Client: The target is the pyrroloquinoline quinone biosynthesis protein PqqD from Pseudomonadota.

Its sequence is: MIGPDARPMLAKGVRLREDRVRGGHNLLAPEHVLRVNASSAAILALCDGARGIDEIAEILASTYQGERERIAQDVRALLADLMARRLVET

The starting minibinder is: SEKEDLLELLRELAEVYEDALSSMSEEDLEARLQLRRDYLRNARKIIAMIKGKSVSFPYIKYPFWRKKGMTEEEAAAAEAAEEAALQ

The two are predicted to dock like this:
Amino acid sequence: MIGPDARPMLAKGVRLREDRVRGGHNLLAPEHVLRVNASSAAILALCDGARGIDEIAEILASTYQGERERIAQDVRALLADLMARRLVET
Amino acid sequence: SEKEDLLELLRELAEVYEDALSSMSEEDLEARLQLRRDYLRNARKIIAMIKGKSVSFPYIKYPFWRKKGMTEEEAAAAEAAEEAALQ
């Protein structure tokens, strides 16, 4: 479970890359190439080790419809999955 | 072009792989072999795409977030475009 004080960041060597031909984004790592949607890309663009989950959710709530708490739940769910894949660190 | 973009993706994947190897212990042979297998699998997929084969990478599903100010029609169109792009 990601703690309230965690400041997530992409793991070393992981790159988020826009796919201009197919659309969407590719998340590149040594072990994986994954397709991610626009919401996931927006979350990951804020994962630079400087922001906690609540701050990330507050920033995203300024752009997207939805309560900050529900956005935070979606953020935690994505990051938990990516941490299990070693693509995100805290 | 599409081919040029795929060649750049392949180049970036090679860079990520080489950087990861340089950071690994040379004594951890099992991890190094597994990384090589993963890299080759992904590189072969990109090469297949360059050759025109129908191949895709796995994707992570998340609920579609609607931007503020979108109408229902705009949101439906955006979601459909996103679904198509992730194929």

Consultant: Nothing here is measured in a lab; both the structures and each mutation's effect are computed predictions.

Client: What does E12K+L13F do? In the binder's first helix, Glu12 forms a salt bridge with target Arg17, and Leu13 grazes target Leu28, Ala29 and Val33.

Consultant: This mutant ranks worse, so the starting design remains the current lead. Phe13 settles against target Leu28, Ala29 and Pro30, but Lys12 loses the salt bridge, and binder Glu2 and Glu15 lose theirs too. A positive charge near the target's arginines may be the problem, though the two mutations cannot be separated.

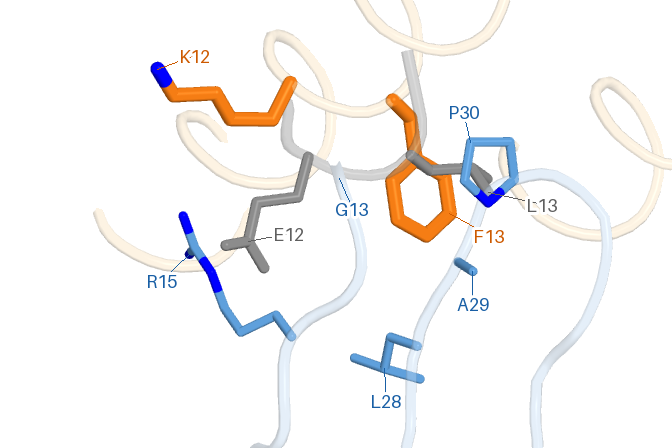
E12K+L13F near target Arg15, Leu28 and Pro30, with the old binder laid onto the new pose, old side chains gray, new ones orange and target residues blue. Only one of the repeated predictions is pictured each time, with dashes for its possible hydrogen bonds; the text counts only contacts that most of the models share.

Client: And A85G? Binder Ala85, in the third helix, rests against target Gly23 and hydrogen-bonds through its backbone to target Arg35.

Consultant: Predicted affinity is higher, and this becomes the current lead. Gly85 gives up the Gly23 contact but keeps the hydrogen bond. New hydrogen bonds link binder Asn42 to target Pro30's backbone, and the backbones of binder Ile60 and Lys61 to target Asn37. Removing the methyl group may let the binder seat itself differently.

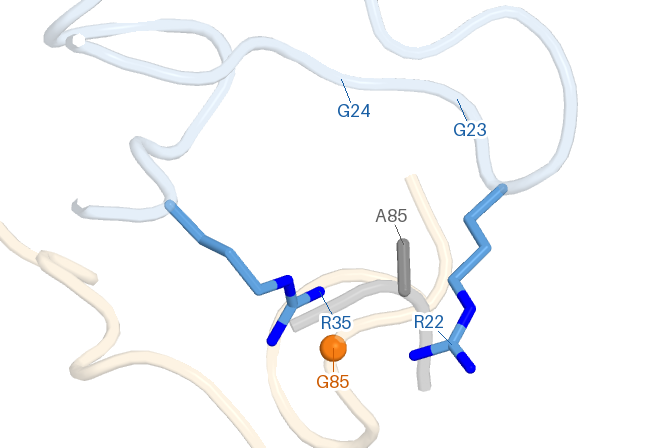
A85G beside target Arg22, Gly23, Gly24 and Arg35.

Client: What about D38A+K68F? Binder Asp38, in the second helix, touches target Glu31. Lys68, in the binder's long loop, lies along target Ser62 to Gln65 and hydrogen-bonds to the backbones of target Ala61 and Thr63.

Consultant: The ranking is about the same, so neither is kept. Ala38 still meets Glu31, and Phe68 covers the same stretch without the hydrogen bonds, which seem dispensable in this combination.

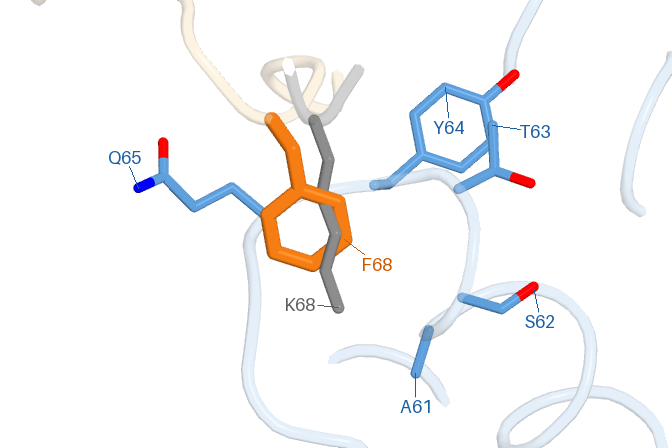
K68F along target Ala61 to Gln65.

Client: Does D38S alone, at that same contact with target Glu31, make a difference?

Consultant: Predicted binding is essentially unchanged, and the current lead stands. Ser38 also touches Glu31. Removing one of two neighboring negative charges might be expected to help, but no benefit appears.

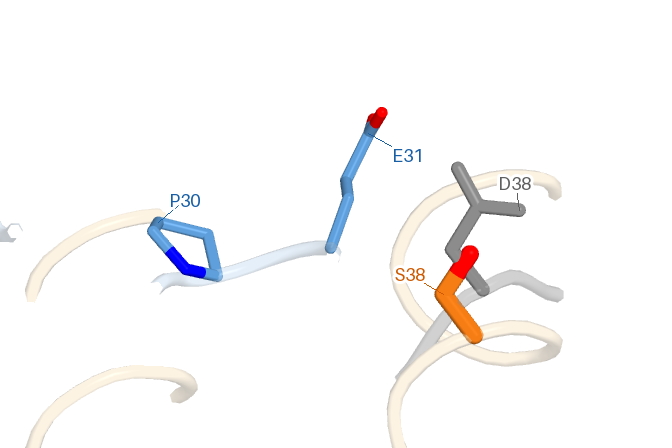
D38S beside target Pro30 and Glu31.

Client: How does E12D fare? It shortens the binder glutamate that pairs with target Arg17.

Consultant: It ranks level with the current lead and is not adopted. Asp12 bridges to both Arg15 and Arg17 of the target, and binder Glu8 also pairs with Arg17. Either acid seems to suit this positive patch, although the extra salt bridges bring no net gain.

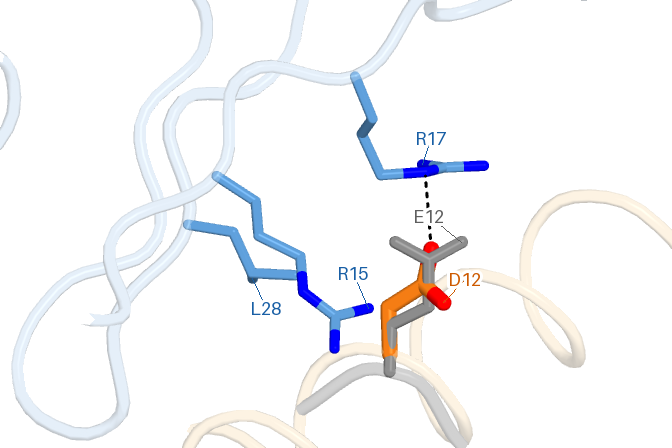
E12D with target Arg15, Arg17 and Leu28.

Client: And E8Q? Glu8, in the binder's first helix, only brushes target Arg17.

Consultant: There is no real change, so Glu8 stays. Gln8 is just as peripheral, which probably explains why the charge matters little here.

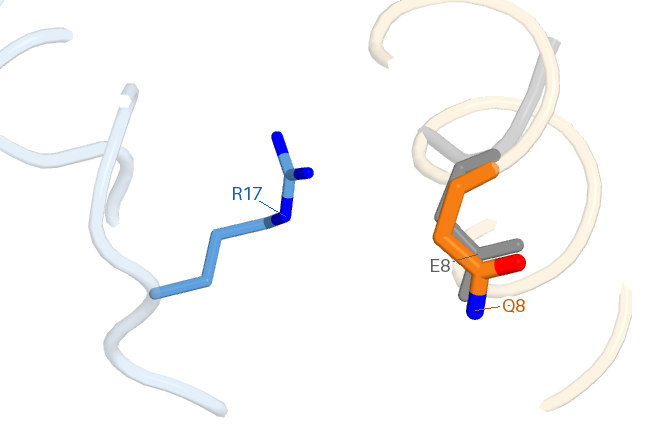
E8Q near target Arg17.

Client: What happens with F57A? Phe57, in the binder's loop, leans on target Val33.

Consultant: It is predicted to weaken binding and is dropped. Ala57 no longer reaches Val33 and only skims target Arg22, while binder Ile60 loses contact with target Leu34. The aromatic ring probably covers a hydrophobic spot and helps hold the loop against this target strand.

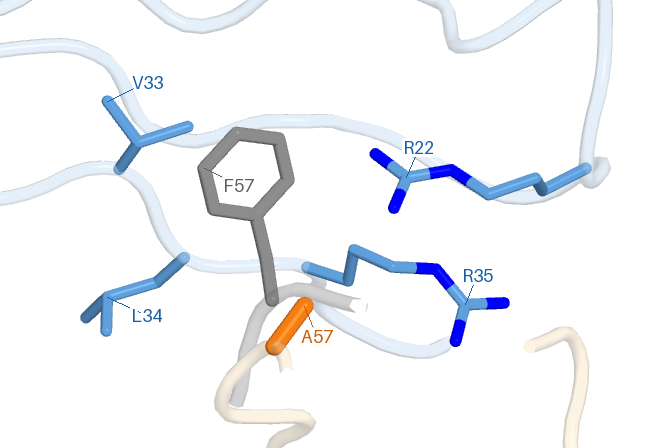
F57A with target Arg22, Val33, Leu34 and Arg35.

Client: What of E82V? Glu82, in the binder's third helix, hydrogen-bonds to target Asn37 and the backbone of target Ala38.

Consultant: Predicted affinity holds steady, and the current lead is unchanged. Val82 has no lasting contact with the target, while binder Leu86 picks up target Arg22. The lost hydrogen bonds may be worth little because water can replace them.

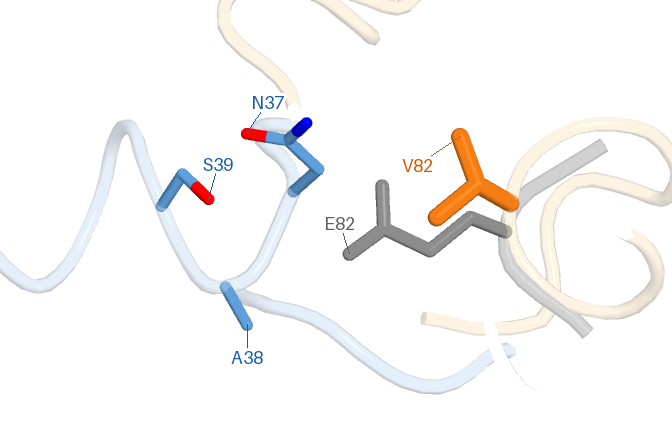
E82V near target Asn37, Ala38 and Ser39.

Client: And L13M? In the current lead, binder Leu13 sits against target Leu28.

Consultant: The two rank alike, so leucine stays. Met13 touches target Val33 as well as Leu28, but binder Tyr17 and Tyr39 lose their contacts with target Pro30. The site appears to accept either hydrophobic side chain.

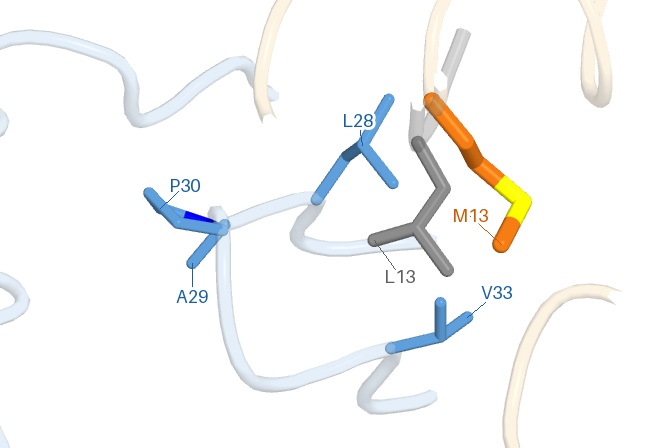
L13M among target Leu28, Ala29, Pro30 and Val33.

Client: How about Y17M+R66L? Tyr17, in the binder's first helix, contacts target Pro30, and Arg66, in its loop, shares a backbone hydrogen bond with target Gln65.

Consultant: The ranking hardly moves, and neither is carried forward. Met17 makes no steady target contact, while Leu66 keeps the backbone bond and rests against Gln65. That bond needs no particular side chain, which may explain the tolerance there.

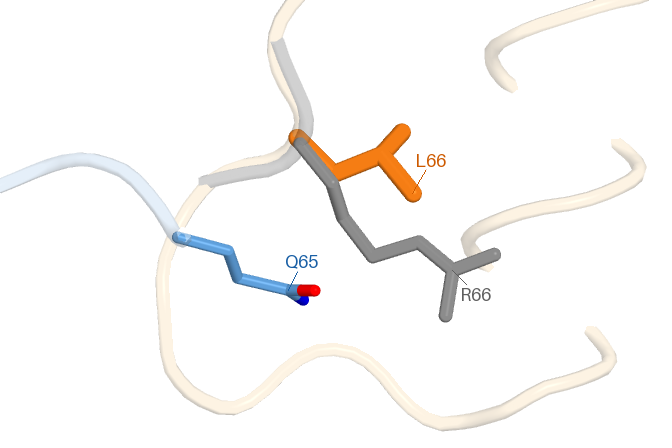
R66L beside target Gln65.

Client: What does K67I+Q87L do? Lys67, in the binder's loop, lies against target Tyr64, and its terminal Gln87 grazes target Arg22, Gly23 and Gly24.

Consultant: Predicted binding is much the same, leaving the current lead in place. Ile67 keeps the Tyr64 contact, suggesting that it depends on hydrocarbon more than charge. Leu87 stays at the fringe, near Arg22.

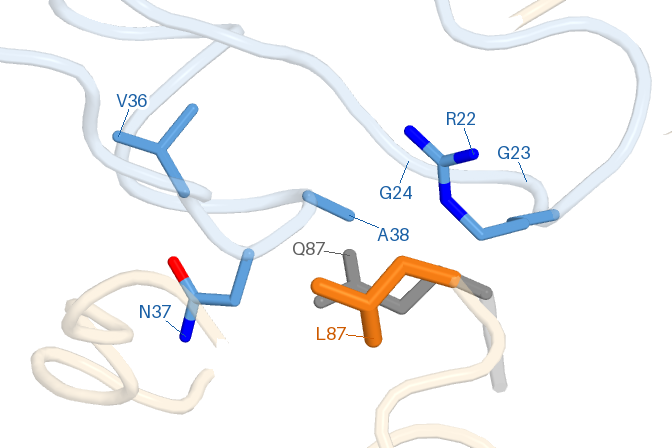
Q87L with target Arg22, Gly23 and Gly24.

Client: And P63L? Pro63, in the binder's loop, nestles against target Ile43 and Asp74, with backbone hydrogen bonds to target Asn37 and Ser39.

Consultant: This mutant ranks far worse and is discarded. The prediction finds no reliable placement for it, so its contacts cannot explain the result. Leucine may fit this spot poorly or alter the loop's shape.

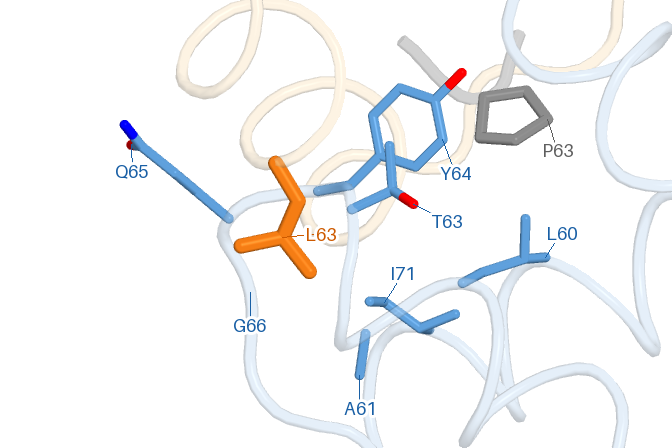
P63L, laid onto the earlier design's pose, with target Leu60, Tyr64 and Ile71.

Client: What about V16P? Val16, in the binder's first helix, fits against target Arg15, Ala29 and Pro30.

Consultant: Predicted affinity is lower, so valine stays. Of those partners, Pro16 retains only Pro30, and binder Asp5, Leu9 and Tyr17 also lose contacts. Proline cannot donate a backbone hydrogen bond and probably distorts the helix.

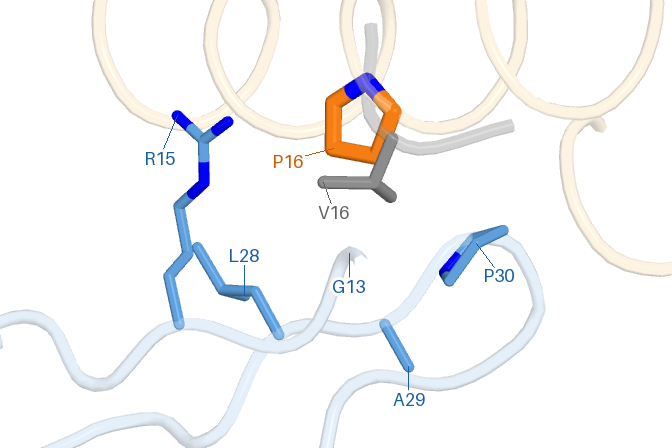
V16P near target Arg15, Ala29 and Pro30.

Client: And V16Y, replacing that same valine against target Arg15, Ala29 and Pro30?

Consultant: It is predicted to weaken binding greatly and is also dropped. Tyr16 keeps only Pro30, and binder Glu15 loses its salt bridge to target Arg15. The ring is probably too large. Together, these mutants suggest a need for a compact side chain that leaves the helix intact.

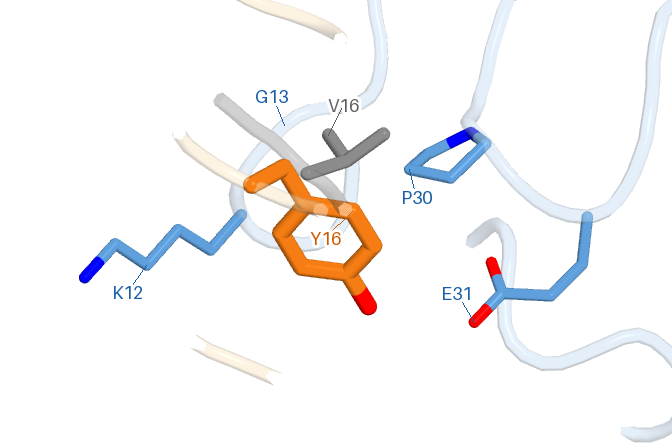
V16Y with target Lys12, Gly13, Pro30 and Glu31, the old binder laid onto the new pose.

Client: How does E15K+F64R do? Binder Glu15 makes that salt bridge to target Arg15, while Phe64, in the binder's loop, skims target Asn37 and Ser39.

Consultant: It ranks on a par with the current lead and is not kept. Lys15 loses the bridge, and Arg64 remains marginal. This salt bridge seems expendable, at least in this pairing.

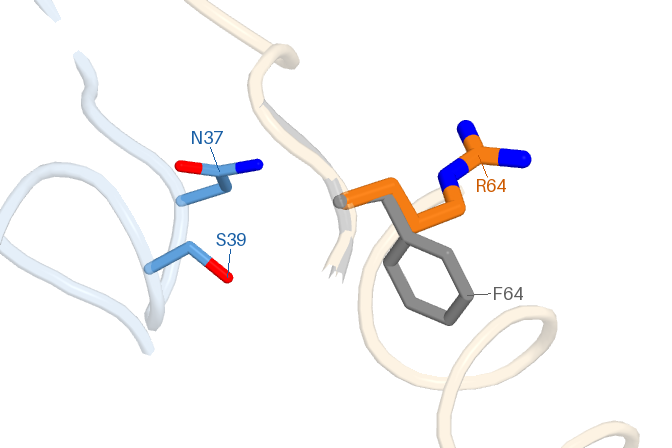
F64R near target Asn37 and Ser39.

Client: What about E12D+P58K? Binder Glu12 pairs with target Arg17. Pro58, in the binder's loop, touches target Leu34 and bonds backbone to backbone with target Arg35.

Consultant: The mutant ranks worse and is set aside. Both positions keep those contacts, but Lys58 sits close to target Arg85, and binder Ile60 and Lys61 lose their hydrogen bonds to target Asn37. Since E12D alone is neutral, P58K is the likelier cause, perhaps through charge repulsion or a looser loop.

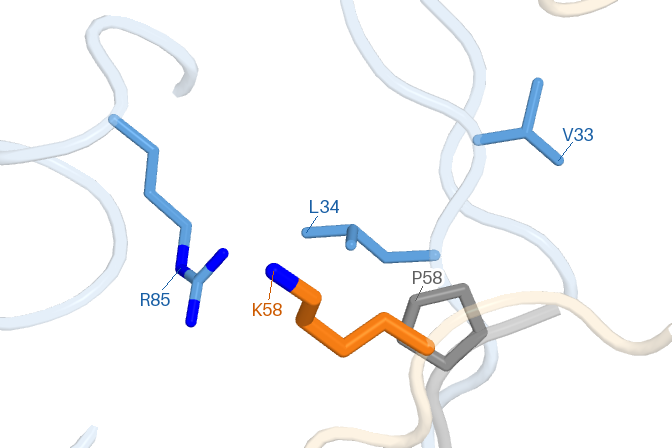
P58K with target Val33, Leu34 and Arg85.

Client: And L9M+A20V, both in the binder's first helix? Leu9 contacts target Arg17 and Leu28, and Ala20 only just reaches target Pro30.

Consultant: The pair is predicted to strengthen binding and joins A85G in the current lead. Met9 keeps leucine's partners and adds target Asn26, while Val20 rests against Pro30. Binder Val16 also gains target Gly13, and binder Ser23 meets target Lys12. Fuller packing along the helix is a plausible reason, though neither mutation can be credited alone.

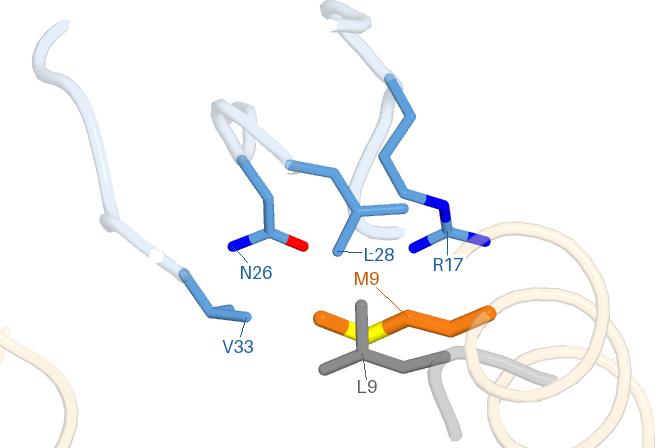
L9M among target Arg17, Asn26, Leu28 and Val33.

Client: What does D38S do in this new background, where binder Asp38 still touches target Glu31?

Consultant: Predicted affinity again stays about the same, so aspartate remains. Ser38 preserves the contact, reinforcing the impression that this position needs no charge.

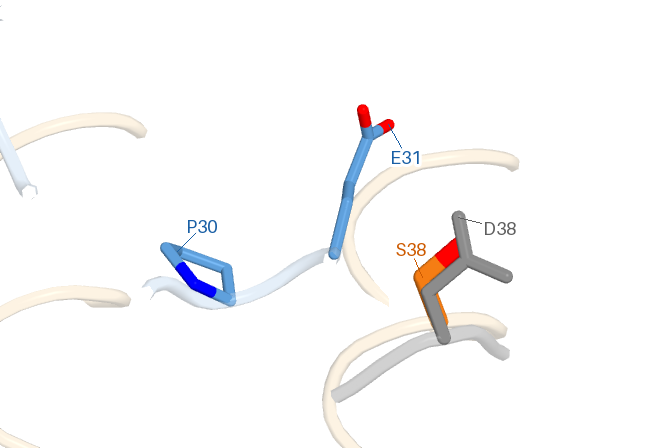
D38S next to target Pro30 and Glu31.

Client: And I60Y+P63N, in the binder's loop? Ile60 touches target Leu34 and Val36, with backbone bonds to target Arg35 and Asn37. Pro63 contacts target Ile43 and Asp74 and also bonds to Asn37.

Consultant: The ranking is about even, and neither is adopted. Tyr60 reaches target Leu78, Leu82 and Arg85 and hydrogen-bonds to target Asp81, but loses Val36 and the Asn37 bond. Asn63 makes backbone bonds to target Asn37 and Ser39 without proline's packing. Proline is therefore not indispensable: asparagine may suit the loop where leucine does not, or Tyr60 may offset a loss.

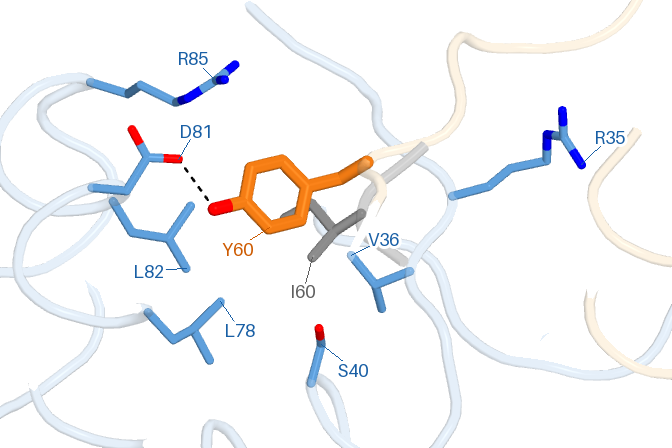
I60Y with target Arg35, Leu78, Asp81, Leu82 and Arg85.

Client: Which design comes out best overall?

Consultant: The one carrying L9M+A20V+A85G, which ranks far better than the start and has a confidently predicted interface.

Its sequence is: SEKEDLLEMLRELAEVYEDVLSSMSEEDLEARLQLRRDYLRNARKIIAMIKGKSVSFPYIKYPFWRKKGMTEEEAAAAEAAEEAGLQ

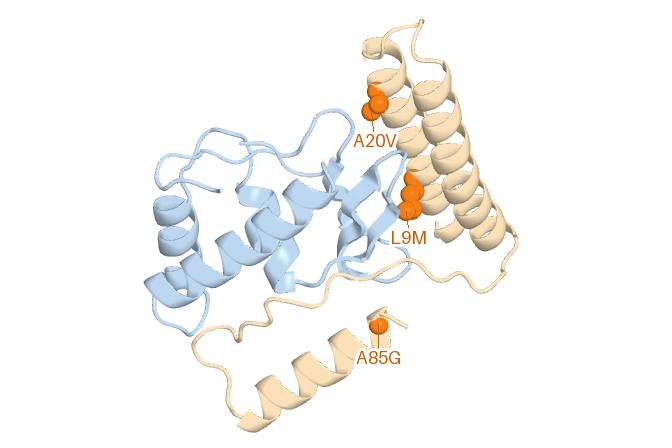
The whole final complex, with the target pale blue, the binder pale orange and the side chains changed by L9M+A20V+A85G as orange spheres.

Client: So what does this target want from a binder?

Consultant: The predictions favor a helix with a hydrophobic face over target Leu28, Ala29 and Pro30. On the binder, that means Met9 together with Val20, leucine or methionine at 13, and compact valine at 16. Either acid at binder position 12 complements target Arg17.

They also favor a loop whose backbone pairs with target Arg35 and Asn37, supported by binder Phe57 and Pro58, with glycine at binder position 85 nearby. Binder Trp65 sits among target Ile43, Leu60, Tyr64 and Ile71 and hydrogen-bonds to target Asp74. It looks like an anchor, though no mutant tests it. Binder positions 8, 38 and 82 tolerate the substitutions tried.

In the binder, the predictions argue against proline or a bulky ring at 16, trimming Phe57 to alanine, and leucine at 63. Less certainly, since each comes with a second mutation, they disfavor lysine at 12 or 58, where it lies near the target's arginines.